# Changing a minibinder against a Bacteroidota nitroreductase

Target nitroreductase: MVNEAEKLKELHEAYPREWFRKAPQVIVICGDHETAWKRGNDGKDHTDIDVAIATDHITLRAAELGLGTCWVCNFEPSKVVKALSLPGHIEPAVLLPIGRPEEAEIPPKKRKPLTDLVRFNGY

Starting binder: GSFLVIKVNHHGEEMSASVESDDDDERYRITEPIQAFVPPDPEEDYLIVALGRNKNGEYVVARLRADGSIEIEIVSEEEFERIYERYANQ

The two are predicted to dock like this:
């Protein structure tokens, strides 16, 4: 078993930004393609939708606790898969650093409101 | 720092999550997920990110605290039912 310090270091390499390394907690939200709901009419896999819903719930609840979050989607997925030894049907979809706003060092203006990312899921 | 891995699935109209802790103790690993993201008690300062059972059938709760830490606890059946009833009344 890779110890947790090694896993965290490898996870940081998937999105090598100084502020990301400083977050006290990182949640990795993964979709499970084997158990995801699939639309009966055309077989569309709803994993991405389910992940977005779960991530939005986490960010809203974190805000109620006074915690800041940032959706990180532009990471190198293969590095997360390797760092966490994820099975092939488990897709890492979002890295979600969580911490107090002072510790995040992410400019509030650059952290888009969730409505810009996922809440109005239309074109 | 530490990390959690939340796996999301959709069993009909509900979602559940499995949480992996940076703790190596297998008792603190959820193997039978029951519910994810239980709504907070308004008087409490945490978020329940996962609720389930370990391999021994014991109830396990993962909480995100207001200080940003994640706490995983084995709870009694009575505490589990109290937590789950709060969800069922949403």

Every structure here is computed, and every effect comes from a model's assessment of the interface rather than from measurement.

## Mutant 1

Q: On the binder's first strand, Phe3 packs against target Lys7, Val26 and Leu84, while Val8 touches target Asp50 and Ala54 and makes backbone hydrogen bonds to its Cys30 and Asp32. Binder loop residue Ala66 grazes the target. What do F3Y, V8L and A66M do?

A: Predicted affinity falls, so the starting binder remains the parent sequence. No reliable pose emerges, leaving the cause uncertain, though all three side chains grow and could crowd the interface.

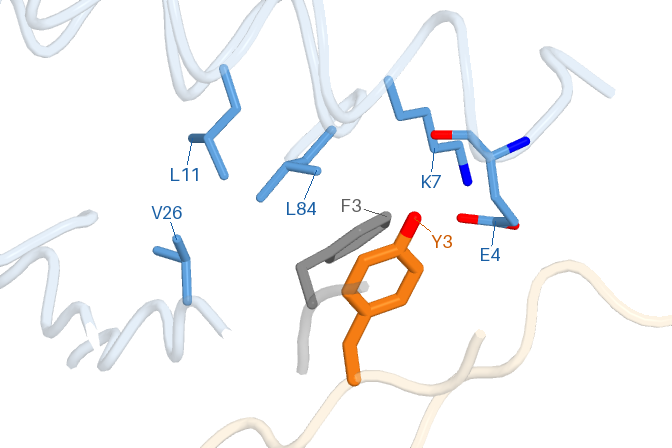
F3Y, laid onto the earlier pose near target Lys7, Val26 and Leu84, with the old side chain gray, the new one orange and target residues blue. Here and below, any dashes link polar atoms that lie close in one sampled model; the text counts only contacts that most of the models share.

## Mutant 2

Q: Binder Val8 pairs with the target's strand, Glu13 has no steady contact, and loop residue Pro40 rests on target Arg61. What about V8P, E13D and P40Y?

A: Predicted affinity rises sharply, and this mutant becomes the parent sequence. Pro8 gives up the backbone bonds but nestles against target Ile29, Val51 and Ala54, while Tyr40 reaches target Leu65. Better nonpolar packing may outweigh the lost bonds, though no change is tested alone.

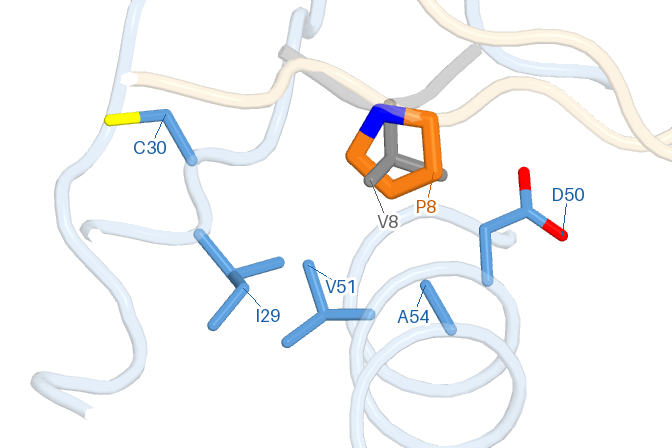
V8P beside target Ile29, Val51 and Ala54.

## Mutant 3

Q: Binder Lys7 lies against target Ile90, Pro39 grazes target Arg61, Leu47 packs on that arginine, and Ile70 meets target Ile27. What follows from K7F, P39A, L47V and I70L?

A: The set is predicted to strengthen binding greatly, and all four changes enter the parent sequence. The pose shifts: Phe7 covers target Cys30 and Ile90, and Ala39's backbone hydrogen-bonds to target Arg61, while Val47 and Leu70 make only glancing contact. An aromatic ring plausibly suits that nonpolar patch better than lysine, and alanine may let the loop settle around the arginine.

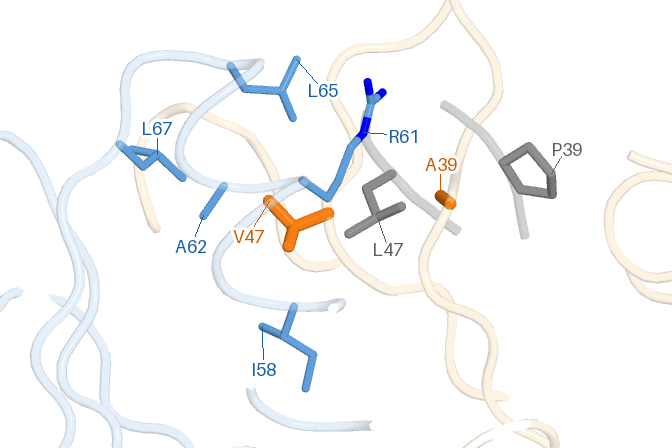
L47V and P39A near target Ile58, Arg61 and Leu65.

## Mutant 4

Q: Binder Leu4, His11 and Ala39 hydrogen-bond through their backbones to target Val28, Asp50 and Arg61, respectively. Do L4M, H11A and A39E matter?

A: This mutant is expected to be a weaker binder and is set aside. All three bonds survive, so they don't explain the drop. Elsewhere, binder Glu20 loses its packing on target Leu84, and Tyr40 trades packing on target Arg61 for a hydrogen bond to target His57.

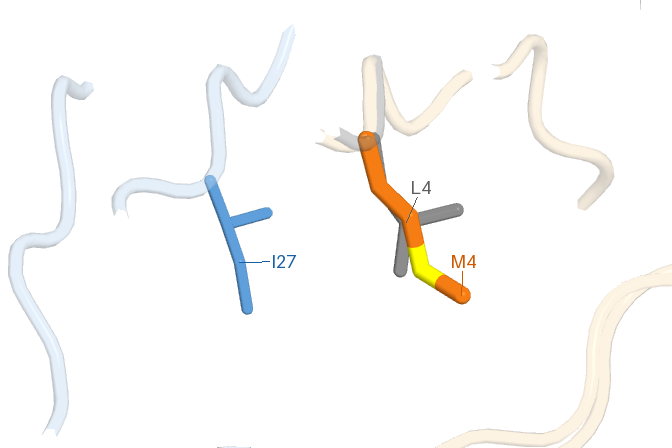
L4M beside target Ile27.

## Mutant 5

Q: Binder Phe3 now sits among target Leu8, Leu11, Val26, Val28 and Leu84, and Leu4 pairs with target Val28. In a binder loop, Asp22 contacts target Glu4 and Ala5, and Asp23 brushes that glutamate. How do F3P, L4E, D22L and D23S fare?

A: Predicted affinity falls steeply, with no trustworthy pose, and the parent sequence stays. Proline probably disrupts the strand while withdrawing a large ring from a hydrophobic pocket.

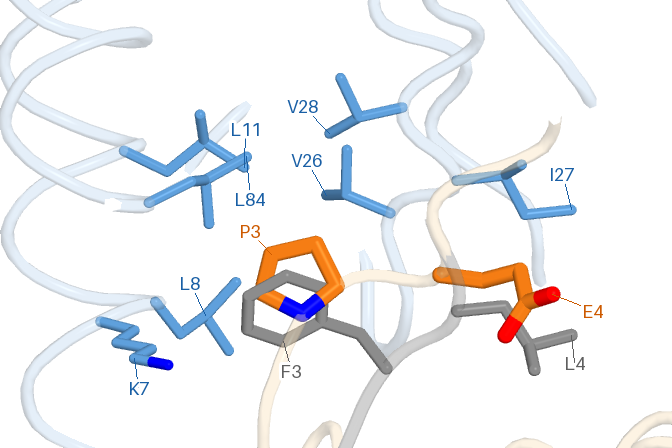
F3P and L4E near target Leu8, Val26, Val28 and Leu84.

## Mutant 6

Q: Binder Phe3 fills its pocket, Phe7 covers target Cys30 and Ile90, and Pro8 touches target Ile29, Asp50, Val51 and Ala54. What happens with F3I, F7I and P8V?

A: A much weaker binder is expected, and the changes are dropped. Ile7 keeps its partners and Val8 regains backbone bonds to target Cys30 and Asp32, but Ile3 reaches only target Lys7 and Leu8. Restored strand pairing apparently cannot offset the poorer packing.

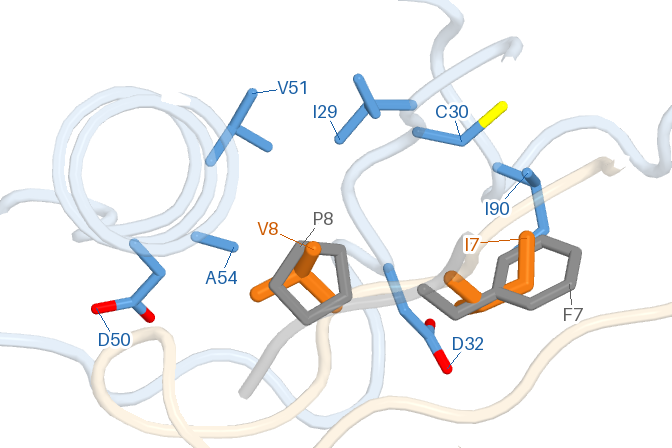
P8V and F7I near target Ile29, Cys30, Ala54 and Ile90.

## Mutant 7

Q: Among the binder's loops, Asp22 hydrogen-bonds to the backbone of target Ala5, Asp41 and Tyr46 bond through their backbones to target Arg61, and Ala66 touches target Leu65. What of D22K, D41E, Y46F and A66G?

A: They are predicted to weaken binding and are not kept. Both bonds to the arginine persist, but Lys22 has no steady contact and Gly66 only skims the surface. Binder Arg29 also nears target Lys7, a possible repulsion. Aspartate may suit the start of this target helix, where backbone NH groups lack partners.

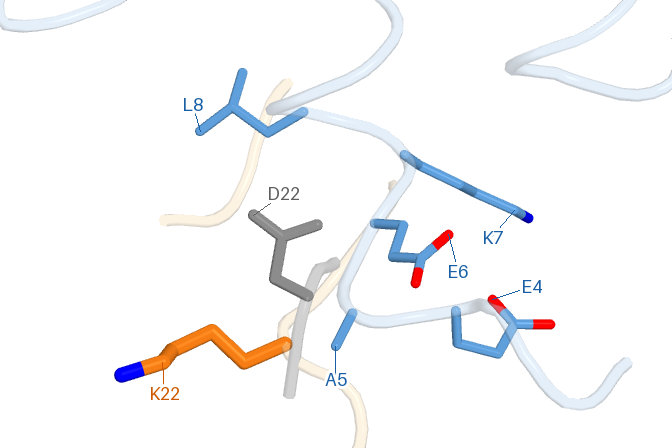
D22K near target Glu4, Ala5 and Lys7.

## Mutant 8

Q: Binder Leu4 pairs with target Val28, Glu20 forms a salt bridge with target Lys7, Asp24 has no lasting contact, and Ile48 meets target Ile58. Where do L4Q, E20Q, D24G and I48L lead?

A: Predicted affinity falls a long way, leaving the parent sequence in place. Leu48 keeps its contact, but Gln4 loses its backbone bond, neutral Gln20 cannot form the salt bridge, and binder Phe3 and Val5 leave target Val28. The first strand seems to loosen.

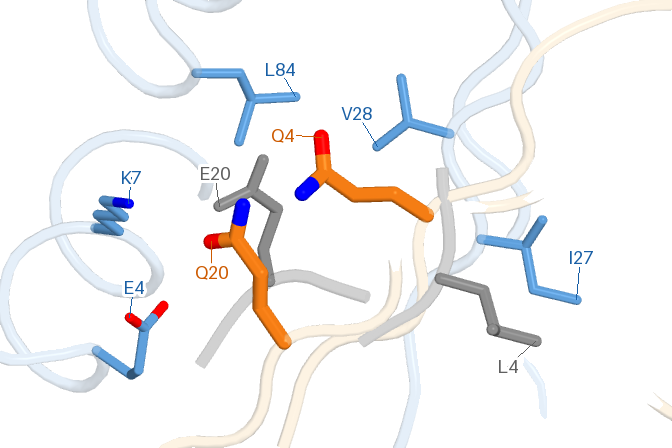
L4Q and E20Q near target Lys7, Val28 and Leu84.

## Mutant 9

Q: Binder Ile6 packs on target Ile27 and Ile29, with backbone bonds to target Val28 and Cys30. Tyr46 bonds to target Arg61, and Ile48 touches target Ile58. What do I6R, Y46D and I48M bring?

A: The trio is predicted to weaken binding severely and is discarded. Asp46 and Met48 retain their contacts, whereas Arg6 loses both packing and strand pairing. A long, charged side chain likely fits badly against two isoleucines.

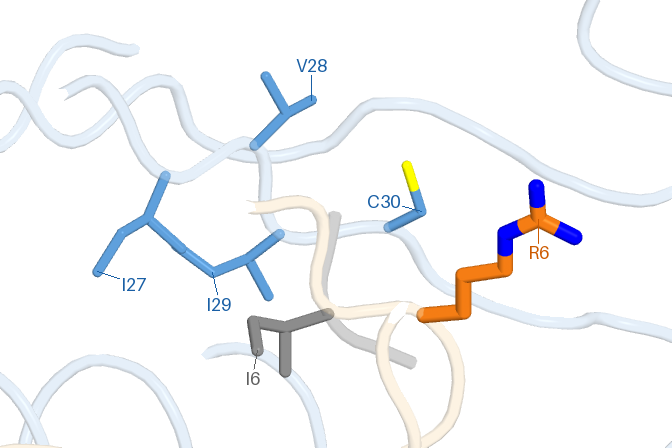
I6R beside target Ile27, Val28, Ile29 and Cys30.

## Mutant 10

Q: Binder Val5 rests on target Val28, Asp22 meets target Glu4 and Ala5, and Glu44's backbone bonds to target Arg61. How about V5Y, D22N and E44H?

A: Expect a far weaker binder; the parent sequence stands. His44 keeps its bond, but Asn22 nearly loses touch. Tyr5 adds contact with target Leu84 while binder Phe3 loses target Val26 and Val28, suggesting that the new ring displaces its neighbor.

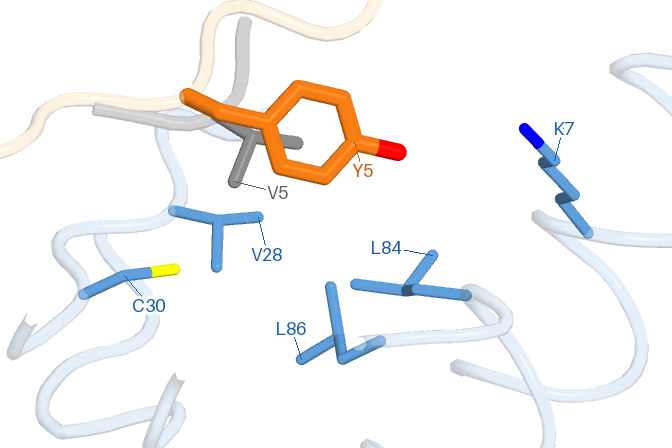
V5Y near target Val28, Cys30 and Leu84.

## Mutant 11

Q: Binder Leu4 and Ile6 pair with the target's strand, Phe7 covers target Cys30 and Ile90, and Val47 sits lightly by the target helix bearing Arg61. What results from L4I, I6M, F7H and V47M?

A: Predicted affinity falls markedly, and none is retained. Ile4 and Met6 maintain the pairing, and Met47 packs on target Arg61, Ala62, Leu65 and Ile98. However, the more polar His7 hardly reaches its patch and binder Phe3 loses target Leu11 and Val28, which may outweigh those gains.

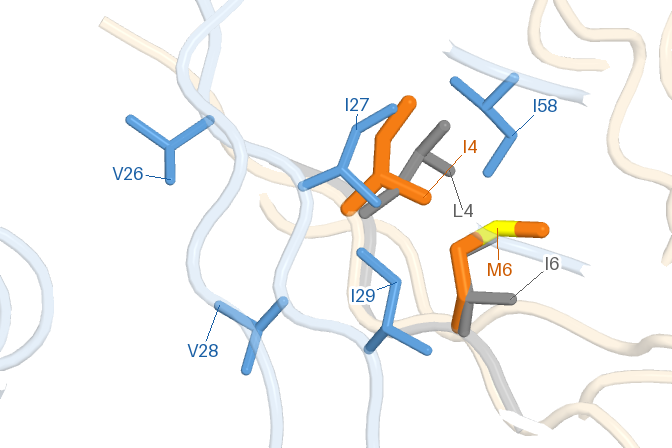
I6M and L4I near target Val26, Ile27, Val28 and Ile29.

## Mutant 12

Q: Binder Pro8 lies against target Asp50 and its nonpolar neighbors, and His11's backbone bonds to that aspartate. Glu20 pairs with target Lys7, and Ile48 touches target Ile58. What comes of P8D, H11K, E20L and I48V?

A: They are predicted to weaken binding substantially and go no further. The pose moves, Lys11 disengages, the salt bridge disappears, and Val48 switches to target Ile27. Asp8 sits close to target Asp50, where like charges probably repel.

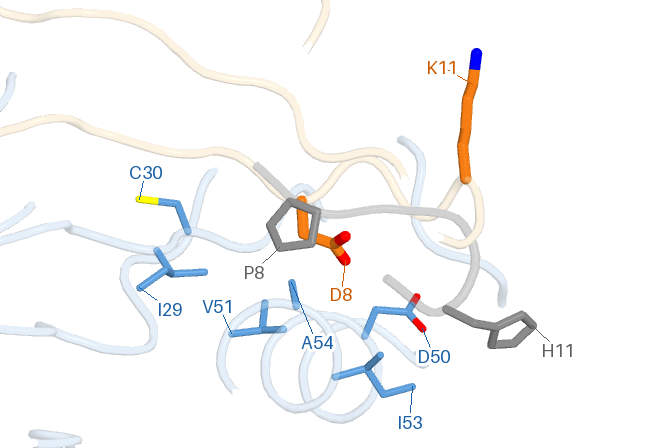
P8D and H11K near target Asp50, Val51 and Ala54.

## Mutant 13

Q: Binder Ser2 makes a backbone bond to target Gln25, Glu20 contacts target Lys7 and Leu84, and Ala66 touches target Leu65. What is the effect of S2R, E20Q and A66M?

A: This mutant is expected to be a much weaker binder, so the parent sequence holds. Met66 preserves its contact, but Arg2 loses the hydrogen bond and Gln20 the salt bridge. Both losses could contribute.

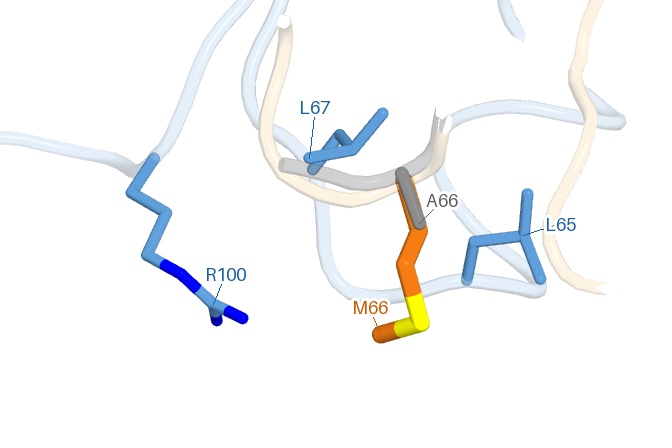
A66M near target Leu65, Leu67 and Arg100.

## Mutant 14

Q: Binder Val5 touches target Val28, Ser21 brushes target Glu4, Asp24 has no steady partner, and Arg29 forms a salt bridge with target Glu4. What do V5I, S21D, D24G and R29N do?

A: Predicted affinity falls heavily, and the mutant is passed over. Asp21, Gly24 and Asn29 make no lasting contact. Ile5 moves to target Cys30 and Leu84, while binder Phe3 loses target Leu11 and Val26. Crowding at position 5 and the missing charge pair are both plausible causes.

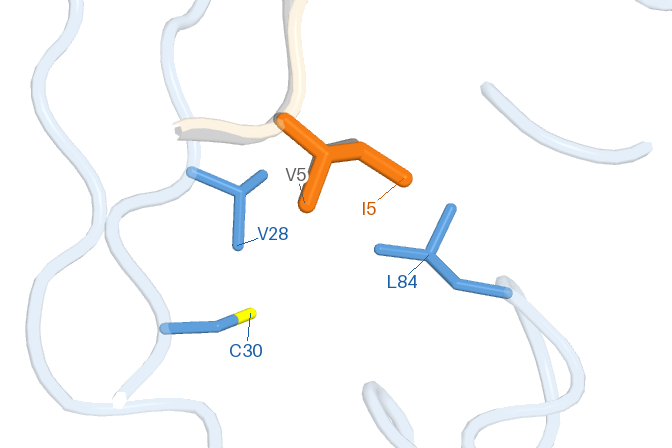
V5I near target Val28, Cys30 and Leu84.

## Mutant 15

Q: Binder Phe7 and Pro8 pack around target Ile29 and Cys30, while the backbones of His11 and Ala39 bond to target Asp50 and Arg61. How do F7I, P8V, H11N and A39P compare?

A: The combination is predicted to weaken binding greatly and is not adopted. In a shifted pose, Asn11 and Pro39 lose their bonds, Ile7 retains only target Ile90, and Val8 misses target Ile29 and Val51. New backbone bonds form along the strand, but again seem a poor trade for the lost contacts.

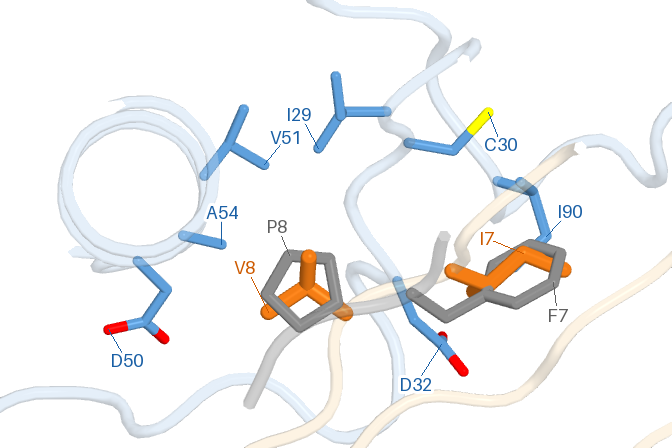
P8V and F7I near target Cys30, Asp50, Ala54 and Ile90.

## Mutant 16

Q: Binder Phe3 occupies the pocket by target Val26, Pro8 meets target Val51 and Ala54, Asp22 bonds to target Ala5, and Tyr40 leans on target Arg61. What follows F3M, P8N, D22Y and Y40L?

A: Predicted affinity falls drastically, and the parent sequence is unchanged. No dependable pose is found. Four contact points change together, so none can be singled out.

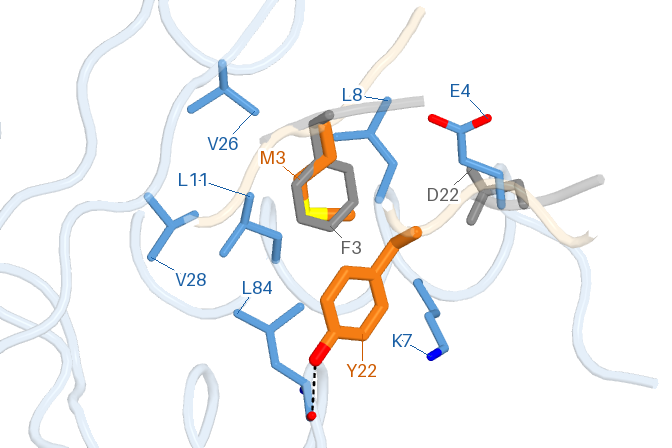
F3M and D22Y near target Glu4, Leu8, Val26 and Leu84.

## Mutant 17

Q: Binder Phe3 lies among the target's leucines and valines, while Asp23 and Leu70 just brush target Glu4 and Gln25, respectively. What about F3A, D23L and L70D?

A: A far weaker binder is expected, with no credible pose, and these changes are left out. Alanine would leave the pocket largely empty, and Asp70 might also disturb the binder's own fold.

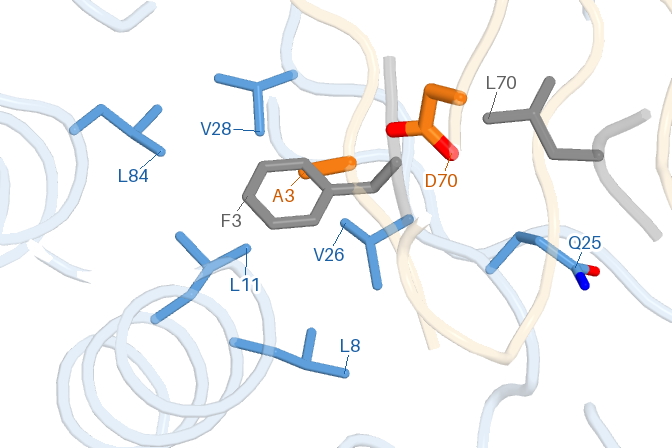
F3A and L70D near target Leu8, Gln25, Val26 and Leu84.

## What this target wants

The best design is mutant 3, which carries V8P, E13D, P40Y, K7F, P39A, L47V and I70L. It has a confidently modelled interface and far higher predicted affinity than the start.

Final binder: GSFLVIFPNHHGDEMSASVESDDDDERYRITEPIQAFVAYDPEEDYVIVALGRNKNGEYVVARLRADGSLEIEIVSEEEFERIYERYANQ

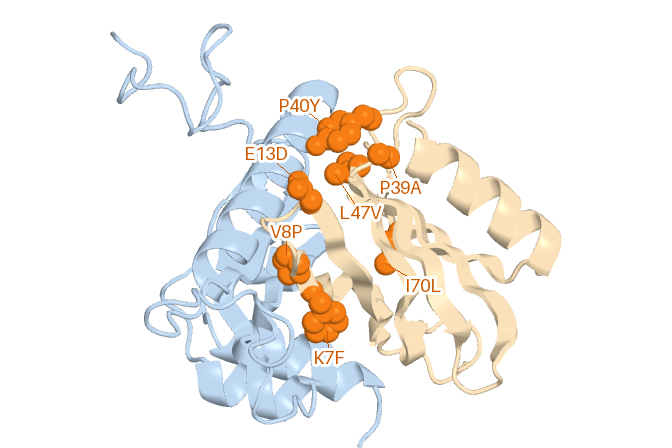
The final complex, with the target pale blue, the binder pale orange and side chains that differ from the start as orange spheres.

Because changes always come in groups, each preference is an inference. The predictions favor a binder strand that pairs with target Val28 and Cys30 through Leu4 and Ile6 and presents well-fitted nonpolar side chains. These are Phe3 in the leucine and valine pocket, a compact Val5 beside it, Ile6 against target Ile27 and Ile29, Phe7 over target Cys30 and Ile90, and Pro8 against target Val51 and Ala54.

Around that strand, they favor binder Glu20 opposite target Lys7, Arg29 opposite target Glu4, and Asp22 at the backbone of target Ala5. Target Arg61 is held largely by backbone bonds from the binder loop spanning Ala39 to Tyr46, with Tyr40 packed alongside.

The predictions argue against replacing binder Phe3, enlarging position 5, putting polar or charged residues at positions 6 to 8, removing the salt bridges, or giving up nonpolar packing for extra backbone bonds.